The target was a HEAT repeat-containing protein from Bacillaceae, or possibly one domain of it. The site spanned helices and a loop, mixing charged and hydrophobic side chains.

Target sequence: MKYEEIENNNNDYFIEQINSKDKENVVKGLLGLALYGSGFEFIQDTLVKFSKNEDENIRGIAILGFGHIARLYGKIDKDVVIPIVQNGLKKTKAKLLKDNQPQP

Starting nanobody (VHH) sequence: QVQLVESGGALVQPGGSLRLSCAASGFIFSDSSMRWYRQAPGKEREWVAYITSGDGTTSYEDSVKGRFTISRDDARNTVYLQMNSLKPEDTAVYYCAKYNSGPPPQLSFSWGQGTQVTVSS

Computed backbone of the complex, before any changes:
């Protein structure tokens, strides 16, 4: 992490959690990054990466993270994200669907 | 001054293959996700493929999955689109794109000039 602003130190902590072997730390790191991290493109790219993870809980938190960044940043790359969310919803219980998800 | 220059478009027969290139400059390429879009005559521009920075995670529009492959070469600041099993419906101008920061709700992209791909039936 090396663009030189003080808020950027928050990303380092979440990235360390995301790189953990402990799946619970990965989930915490992804959620923390989506809610408190900096850099829309970096966060969205990270969520796209983990939305393809083999673990159902990690995929689910990545999909929830798209909702958080869309709300917080007021934008999302719908062309990329919508297919990911739709595939995830087919594999994930309906209770992960929320009306407040960012929708195209 | 972001610059994106597509090349490699051609006239090909159905079933043929083509590799598009996009040379990039004016930004830190290795930090950016890259995208291919296409626009057929009389239609809106549509997303085709996406690749993240770093480990290069890819995503594709459904109609091109299994036929098209996006890749990147960070040493050459170049993104590629390998197109196999081409069909007449793939006929379009192909654009590479890079996200720029912009006000919500719009995503702001830098675009290249495009390269024409024509698949004759």
């Amino acid at each position: 992490m090396k663009y030189e602003e003080i808020e950027n130190n928050n990303n380092d902590y979440f990235i360390e959690q995301i790189n953990s072997k402990d799946k619970e730390n990965v989930v915490k790191g992804l959620l923390g990054l989506a809610l408190y991290g900096s850099g829309f493109e970096f966060i969205q790219d990270t969520l796209v990466k983990f939305s393809k993870n083999e673990d159902e809980n990690i995929r689910g938190i990545a999909i929830l993270g798209f909702g958080h960044i869309a709300r917080l940043y007021g934008k999302i790359d719908k062309d990329v994200v919508i297919p990911i969310v739709q595939n995830g919803l087919k594999k994930t219980k309906a209770k992960l669907l929320k009306d407040n998800q960012p929708q195209p | 001054q972001v610059q994106l220059v597509e090349s490699g478009g051609a006239l090909v027969q159905p079933g043929g293959s083509l590799r598009l290139s996009c040379a990039a400059s004016g930004f830190i390429f290795s930090d950016s996700s890259m995208r291919w879009y296409r626009q057929a005559p009389g239609k809106e521009r549509e997303w085709v493929a996406y690749i993240t920075s770093g480990d290069g995670t890819t995503s594709y529009e459904d109609s091109v999955k299994g036929r098209f492959t996006i890749s990147r070469d960070d040493a050459r600041n170049t993104v590629y689109l390998q197109m196999n099993s081409l069909k007449p419906e793939d006929t379009a101008v192909y654009y590479c794109a890079k996200y720029n920061s912009g006000p919500p709700p719009q995503l702001s992209f830098s675009w290249g000039q495009g390269t024409q791909v024509t698949v004759s039936s």

Numbering ran sequentially along each chain, not by an antibody scheme. The site included the target's helical stretch from Phe40 to Lys52, its loop from Gly74 to Asp77, and the flanking Tyr73, Asp79 and Val80. All structures and effects of edits were computed, not measured. Each candidate was made from the best design so far and compared with it.

## Candidate 1

Thr57Trp enlarged a CDR2 residue that rested against target Lys49 and Lys52. This binder was predicted to bind far more weakly than the start and was dropped. It had no reliable pose, perhaps because the indole was too bulky beside those lysines.

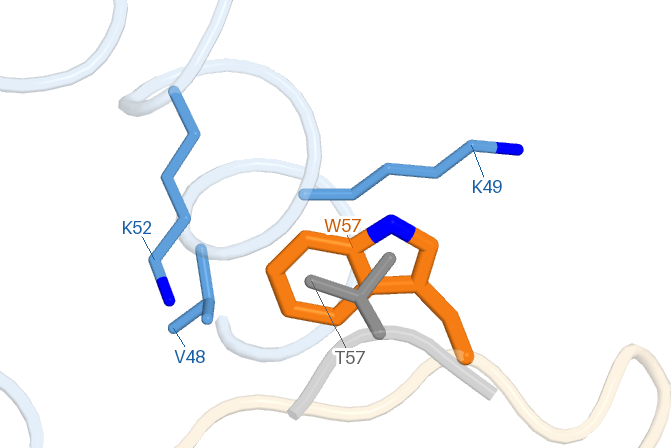
Thr57Trp near target Val48, Lys49 and Lys52, with the old side chain gray, the new one orange and target residues blue. Throughout, dashed lines are the polar contacts of just the one model drawn; the text goes by what most predictions agree on, which may be fewer bonds.

## Candidate 2

In Asp31Ile/Gly54Ile/Ser101Asp/Gly102Asp, only Gly102 had held a steady contact, a backbone hydrogen bond to target Lys75. The binder outperformed the start in the prediction, and all four edits were carried forward.

Ile54 lay against target Phe42, Asp45, Thr46 and Lys49. Asp102 kept the backbone bond, while Ile31 and Asp101 grazed target Glu41 and Lys75, respectively. Binder Pro104 also met target Tyr73, and binder Gln106 gained a backbone hydrogen bond to Lys75. Covering the helix with isoleucine plausibly helped, though no edit was isolated.

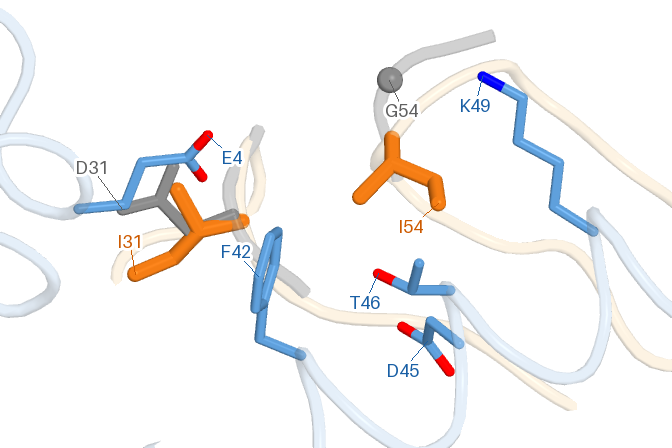
Gly54Ile and Asp31Ile with target Phe42, Asp45, Thr46 and Lys49.

## Candidate 3

Ile31Lys/Ser53Arg/Ile54Lys/Leu107Asp put charges where Ile31 and Ser53 had brushed target Glu41 and Asp45, Ile54 had covered the helix, and Leu107 had leaned on target Lys75. With these swapped in, the candidate ended up a far weaker predicted binder and was discarded. No dependable pose emerged. Lost hydrophobic packing may have outweighed any new charge attraction.

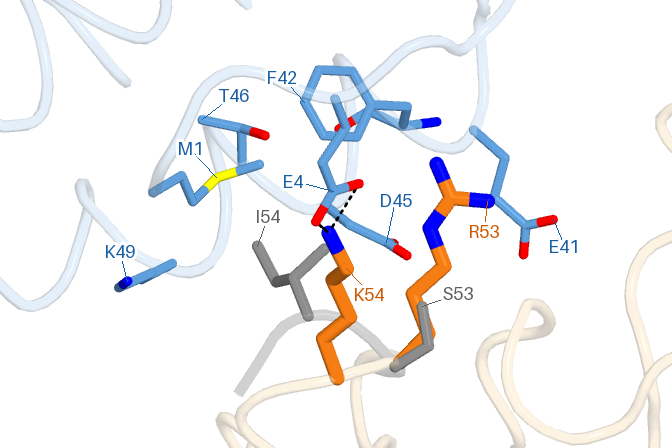
Ile54Lys and Ser53Arg with target Glu41, Phe42, Asp45 and Lys49.

## Candidate 4

Thr52Leu/Pro104Ser replaced residues lying against target Asp45 and Tyr73, respectively. The pair appeared to compromise predicted binding severely and was not kept. Placement was uncertain, though leucine may have crowded the acidic Asp45.

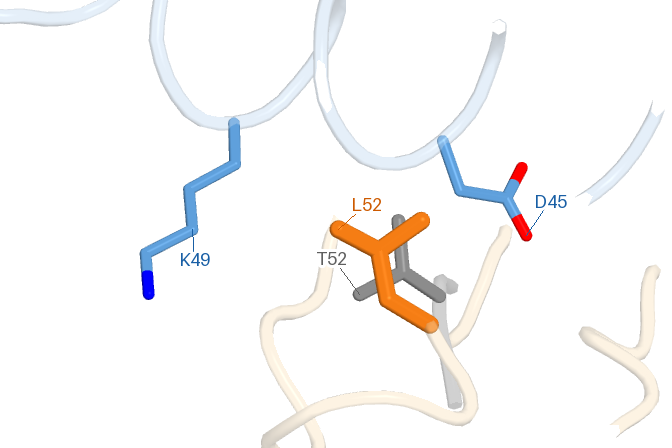
Thr52Leu with target Asp45 and Lys49.

## Candidate 5

Pro104Thr/Gln106Arg altered CDR3, where the proline met target Tyr73 and the glutamine had a backbone hydrogen bond to target Lys75. This binder was predicted to bind more strongly and became the best design so far.

Thr104 now made a backbone bond to Lys75, which Arg106 only skimmed, and binder Leu107 reached target Ile76. Removing the proline ring may have let CDR3 settle along the target loop.

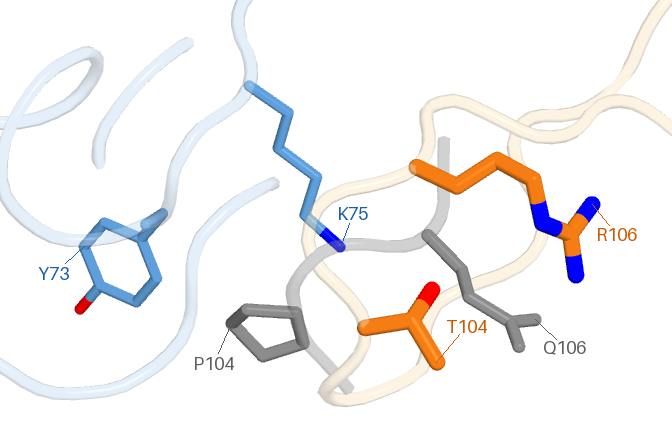
Pro104Thr and Gln106Arg with target Tyr73 and Lys75.

## Candidate 6

Tyr99Arg/Thr104Ser changed residues hydrogen-bonded to target Lys75; the tyrosine also covered target Phe40 and Glu41. The modelled binder greatly underperformed the best design so far and was set aside.

Arg99 kept that packing and formed a salt bridge with Glu41, but sat near the positive Lys75, which Ser104 hardly reached. Binder Ser33 lost its bonds to Glu41, and binder Asp101 approached that same acid. Repulsion and lost hydrogen bonds probably outweighed the new charge pairing.

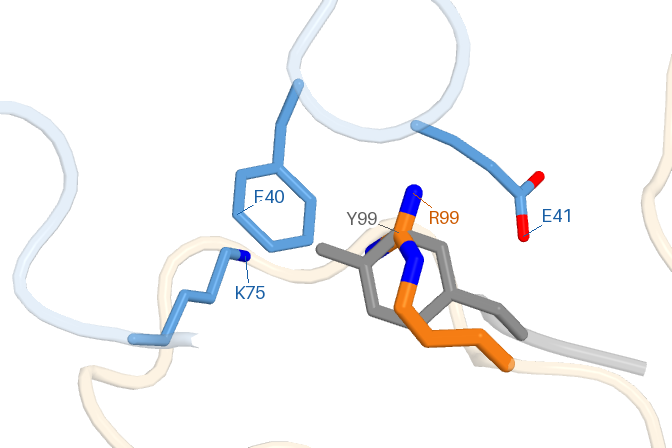
Tyr99Arg with target Phe40, Glu41 and Lys75.

## Candidate 7

Thr104Pro restored proline where threonine had a backbone bond to target Lys75. With it swapped in, the candidate ended up a weaker predicted binder, so Thr104 stayed. Pro104 returned to target Tyr73, and binder Arg106 took up a backbone bond to Lys75. This isolated a benefit of threonine over proline, possibly from its freer backbone.

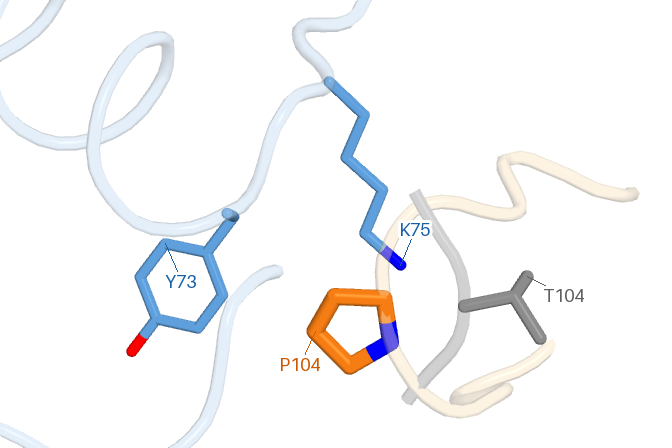
Thr104Pro with target Tyr73 and Lys75.

## Candidate 8

Leu107His replaced a CDR3 side chain nestled among target Phe40, Ile76 and Asp77. The edit appeared to reduce predicted binding sharply and was dropped. Histidine touched target Lys75 and Ile76 and hydrogen-bonded to the Ile76 backbone, but left Phe40 and Asp77. The polar bond apparently could not replace leucine's packing.

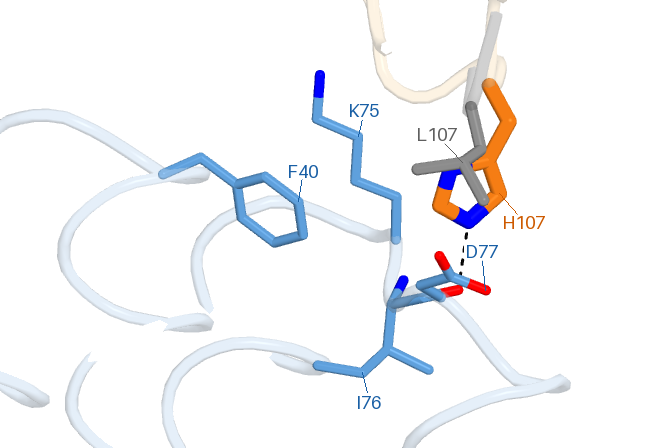
Leu107His with target Phe40, Lys75, Ile76 and Asp77.

## Candidate 9

Thr52Lys/Asp55Glu lengthened two CDR2 residues, the first touching target Asp45 and the second salt-bridged to target Lys49. This binder was predicted to bind far more weakly and was not kept. Its pose was unresolved. Although the charges looked complementary, both pairs that enlarged position 52 fared poorly, suggesting limited room there.

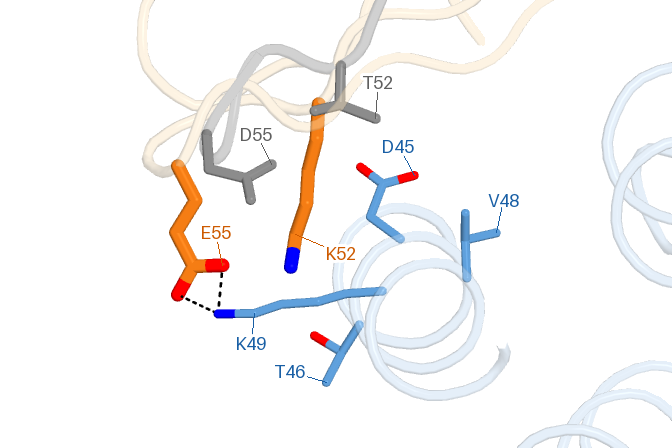
Thr52Lys and Asp55Glu with target Asp45 and Lys49.

## Candidate 10

Ile31His/Ser59Phe/Pro105Trp/Leu107Asn spanned all three CDRs. Ile31 had grazed target Glu41, Ser59 had hydrogen-bonded to target Lys52, Pro105 had met target Gly74, and Leu107 had contacted target Phe40, Ile76 and Asp77. The binder fell far short of the best design so far in the prediction and was discarded. It could not be placed reliably, though a polar residue at 107 was again a suspect.

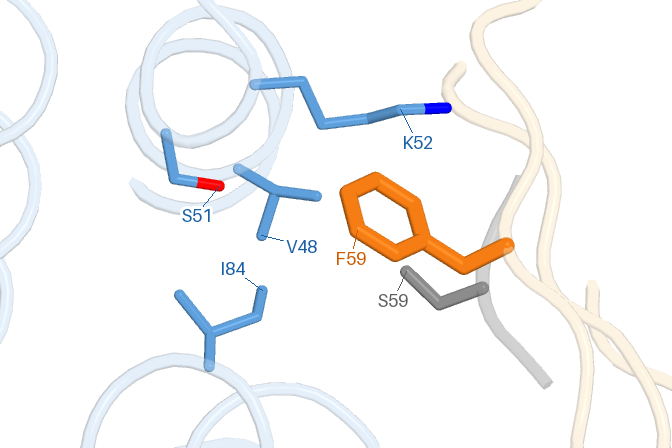
Ser59Phe with target Val48, Ser51, Lys52 and Ile84.

## Candidate 11

Ser33Gly trimmed a CDR1 residue with side-chain and backbone hydrogen bonds to target Glu41. With glycine swapped in, predicted binding ended up about the same, and Ser33 was retained. The backbone bond survived and binder Arg35 gained a salt bridge to Glu41, possibly offsetting the missing hydroxyl.

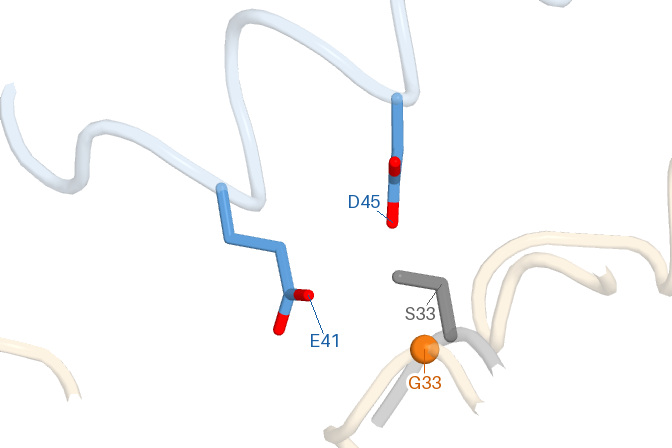
Ser33Gly with target Glu41 and Asp45.

## Candidate 12

Tyr99Leu replaced the side chain that covered target Phe40 and Glu41 and hydrogen-bonded to target Lys75. The edit appeared to boost predicted binding and was carried forward.

Leucine kept the packing without the Lys75 bond, and binder Ser33 gained a hydrogen bond to target Asp45. A smaller, uncharged side chain may have fitted better between the opposite charges of Glu41 and Lys75.

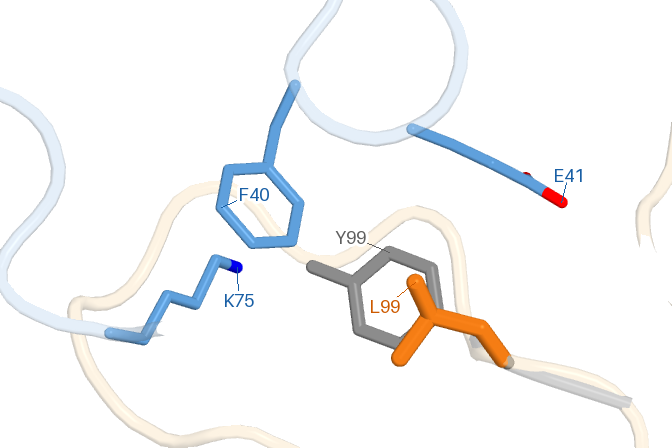
Tyr99Leu with target Phe40, Glu41 and Lys75.

## Candidate 13

Arg35His changed the CDR1 residue salt-bridged to target Asp77. This binder was predicted to bind far more weakly, so Arg35 stayed. No trustworthy pose resulted. Histidine, shorter and mostly neutral, probably could not sustain the bridge.

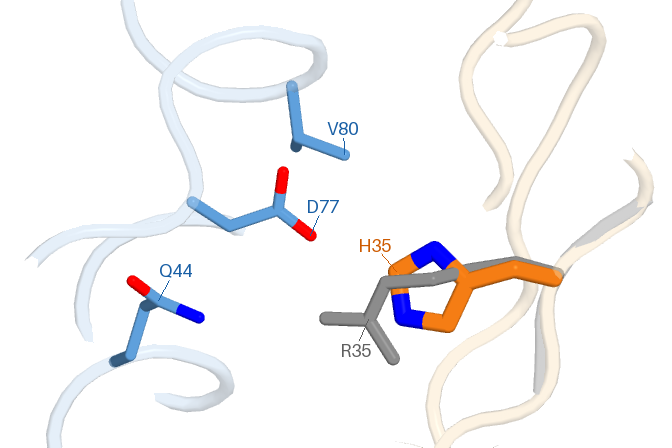
Arg35His laid onto the earlier design's pose, with target Gln44, Asp77 and Val80.

## Candidate 14

Before Ile31Arg/Asp55Gly/Gly56Ser/Thr104Ser, Ile31 had brushed target Glu41, Asp55 had rested on target Lys49, Gly56 had no steady partner, and Thr104 had a backbone bond to target Lys75. The modelled binder underperformed by a wide margin and was dropped.

Ser104 kept its bond, but Gly55 lost Lys49, and binder Ser33 and Ser59 lost their bonds to target Asp45 and Lys52. New bonds from binder Ser53 to Asp45 apparently did not compensate. No single edit could be blamed.

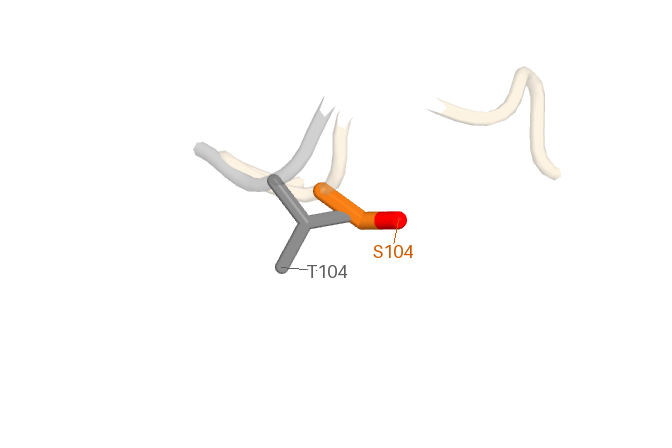
Thr104Ser, with no target residue close enough to be drawn.

## Candidate 15

Tyr50Pro/Thr57Ser/Leu99Ile/Phe109Trp replaced a tyrosine that hydrogen-bonded to target Asp45 and covered target Val48 and Val80. Thr57 had touched target Lys49 and Lys52, Leu99 target Phe40 and Glu41, and Phe109, faintly, target Asp77. With these swapped in, the candidate ended up a far weaker predicted binder and was set aside. Its placement was unclear. Proline may have both removed packing and distorted the strand.

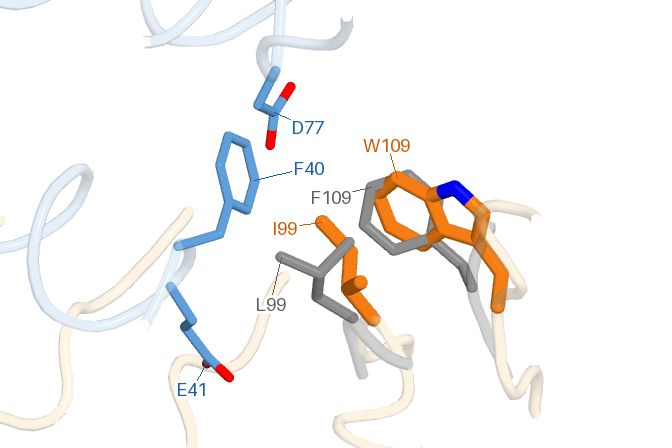
Leu99Ile and Phe109Trp laid onto the earlier design's pose, with target Phe40, Glu41 and Asp77.

## Candidate 16

Before Ser33Asp/Asp55Pro/Pro103Met/Leu107His, Ser33 had bonded to target Glu41 and Asp45, Asp55 had touched target Lys49, Pro103 had skimmed target Lys75, and Leu107 had spanned target Phe40 and the loop. The set appeared to compromise predicted binding heavily and was not kept. No settled pose emerged. His107 had already been costly alone, and Asp33 may have repelled the target's acids.

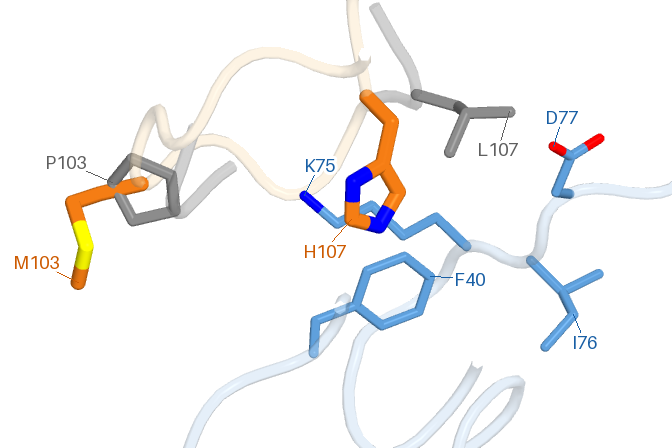
Leu107His and Pro103Met laid onto the earlier design's pose, with target Phe40, Lys75, Ile76 and Asp77.

## Candidate 17

Phe109Met changed a CDR3 residue that scarcely reached target Asp77. This binder was predicted to bind about as strongly as the best design so far, and Phe109 stayed. Methionine likewise only grazed Asp77, suggesting a peripheral position.

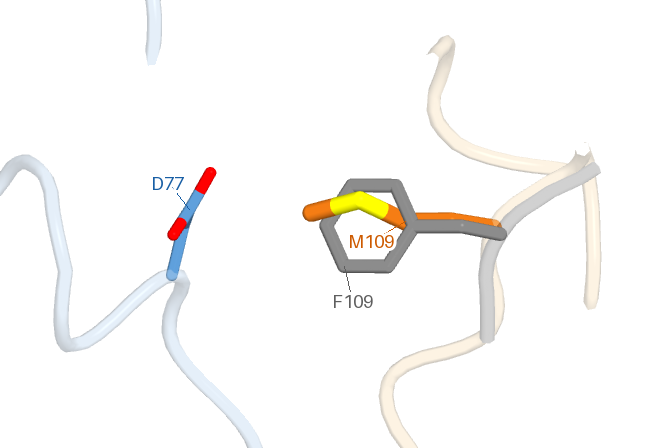
Phe109Met with target Asp77.

## Candidate 18

Before Tyr50Val/Ile54Asp/Ser59Asp/Arg106Leu, Tyr50 had engaged target Asp45, Val48 and Val80, and Ile54 had covered target Phe42, Asp45 and Thr46. Ser59 had bonded to target Lys52, and Arg106 had brushed target Lys75. The modelled binder greatly underperformed and was discarded. Its pose was uncertain, but losing the tyrosine ring and placing an acid beside Asp45 were plausible costs.

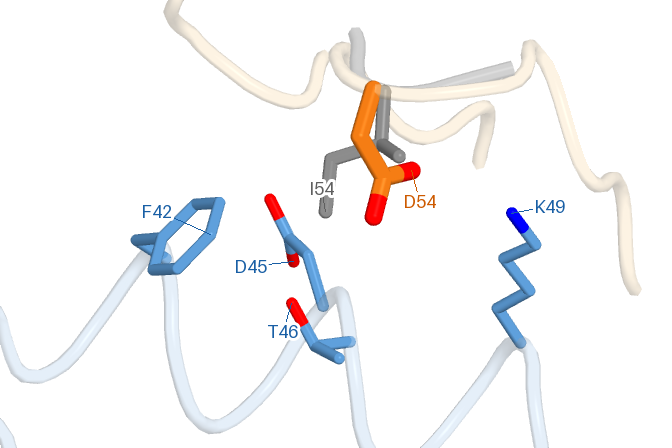
Ile54Asp laid onto the earlier design's pose, with target Phe42, Asp45, Thr46 and Lys49.

## What the predictions favored

Candidate 12 was the overall best, predicted to bind far better than the start. It carried Asp31Ile/Gly54Ile/Tyr99Leu/Ser101Asp/Gly102Asp/Pro104Thr/Gln106Arg.

Final sequence: QVQLVESGGALVQPGGSLRLSCAASGFIFSISSMRWYRQAPGKEREWVAYITSIDGTTSYEDSVKGRFTISRDDARNTVYLQMNSLKPEDTAVYYCAKLNDDPTPRLSFSWGQGTQVTVSS

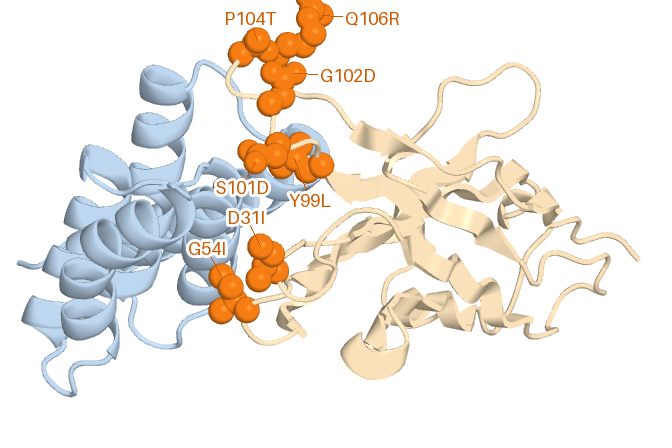
The final complex, with the target pale blue, the binder pale orange and side chains that differ from the start as orange spheres.

Single edits gave the firmest guidance. The predictions favored a long, positive arginine at binder position 35 facing target Asp77, nonpolar leucines at 99 and 107 around target Phe40, threonine over proline at 104 beside target Lys75, and a compact threonine at 57.

Contacts and combined edits more tentatively supported a binder with aromatic Tyr50 over the target's valines, hydrophobic Ile54 against its helix, and small polar residues at 52 and 59. Framework Tyr37 and Trp47 met the target around Asp79 but were never varied. Glycine at 33 and methionine at 109 were tolerated.

The predictions disfavored tryptophan at 57 and histidine at 35 or 107. Less certainly, they argued against larger side chains at 52, losing the ring at 50, and charges at 33, 54 or 99.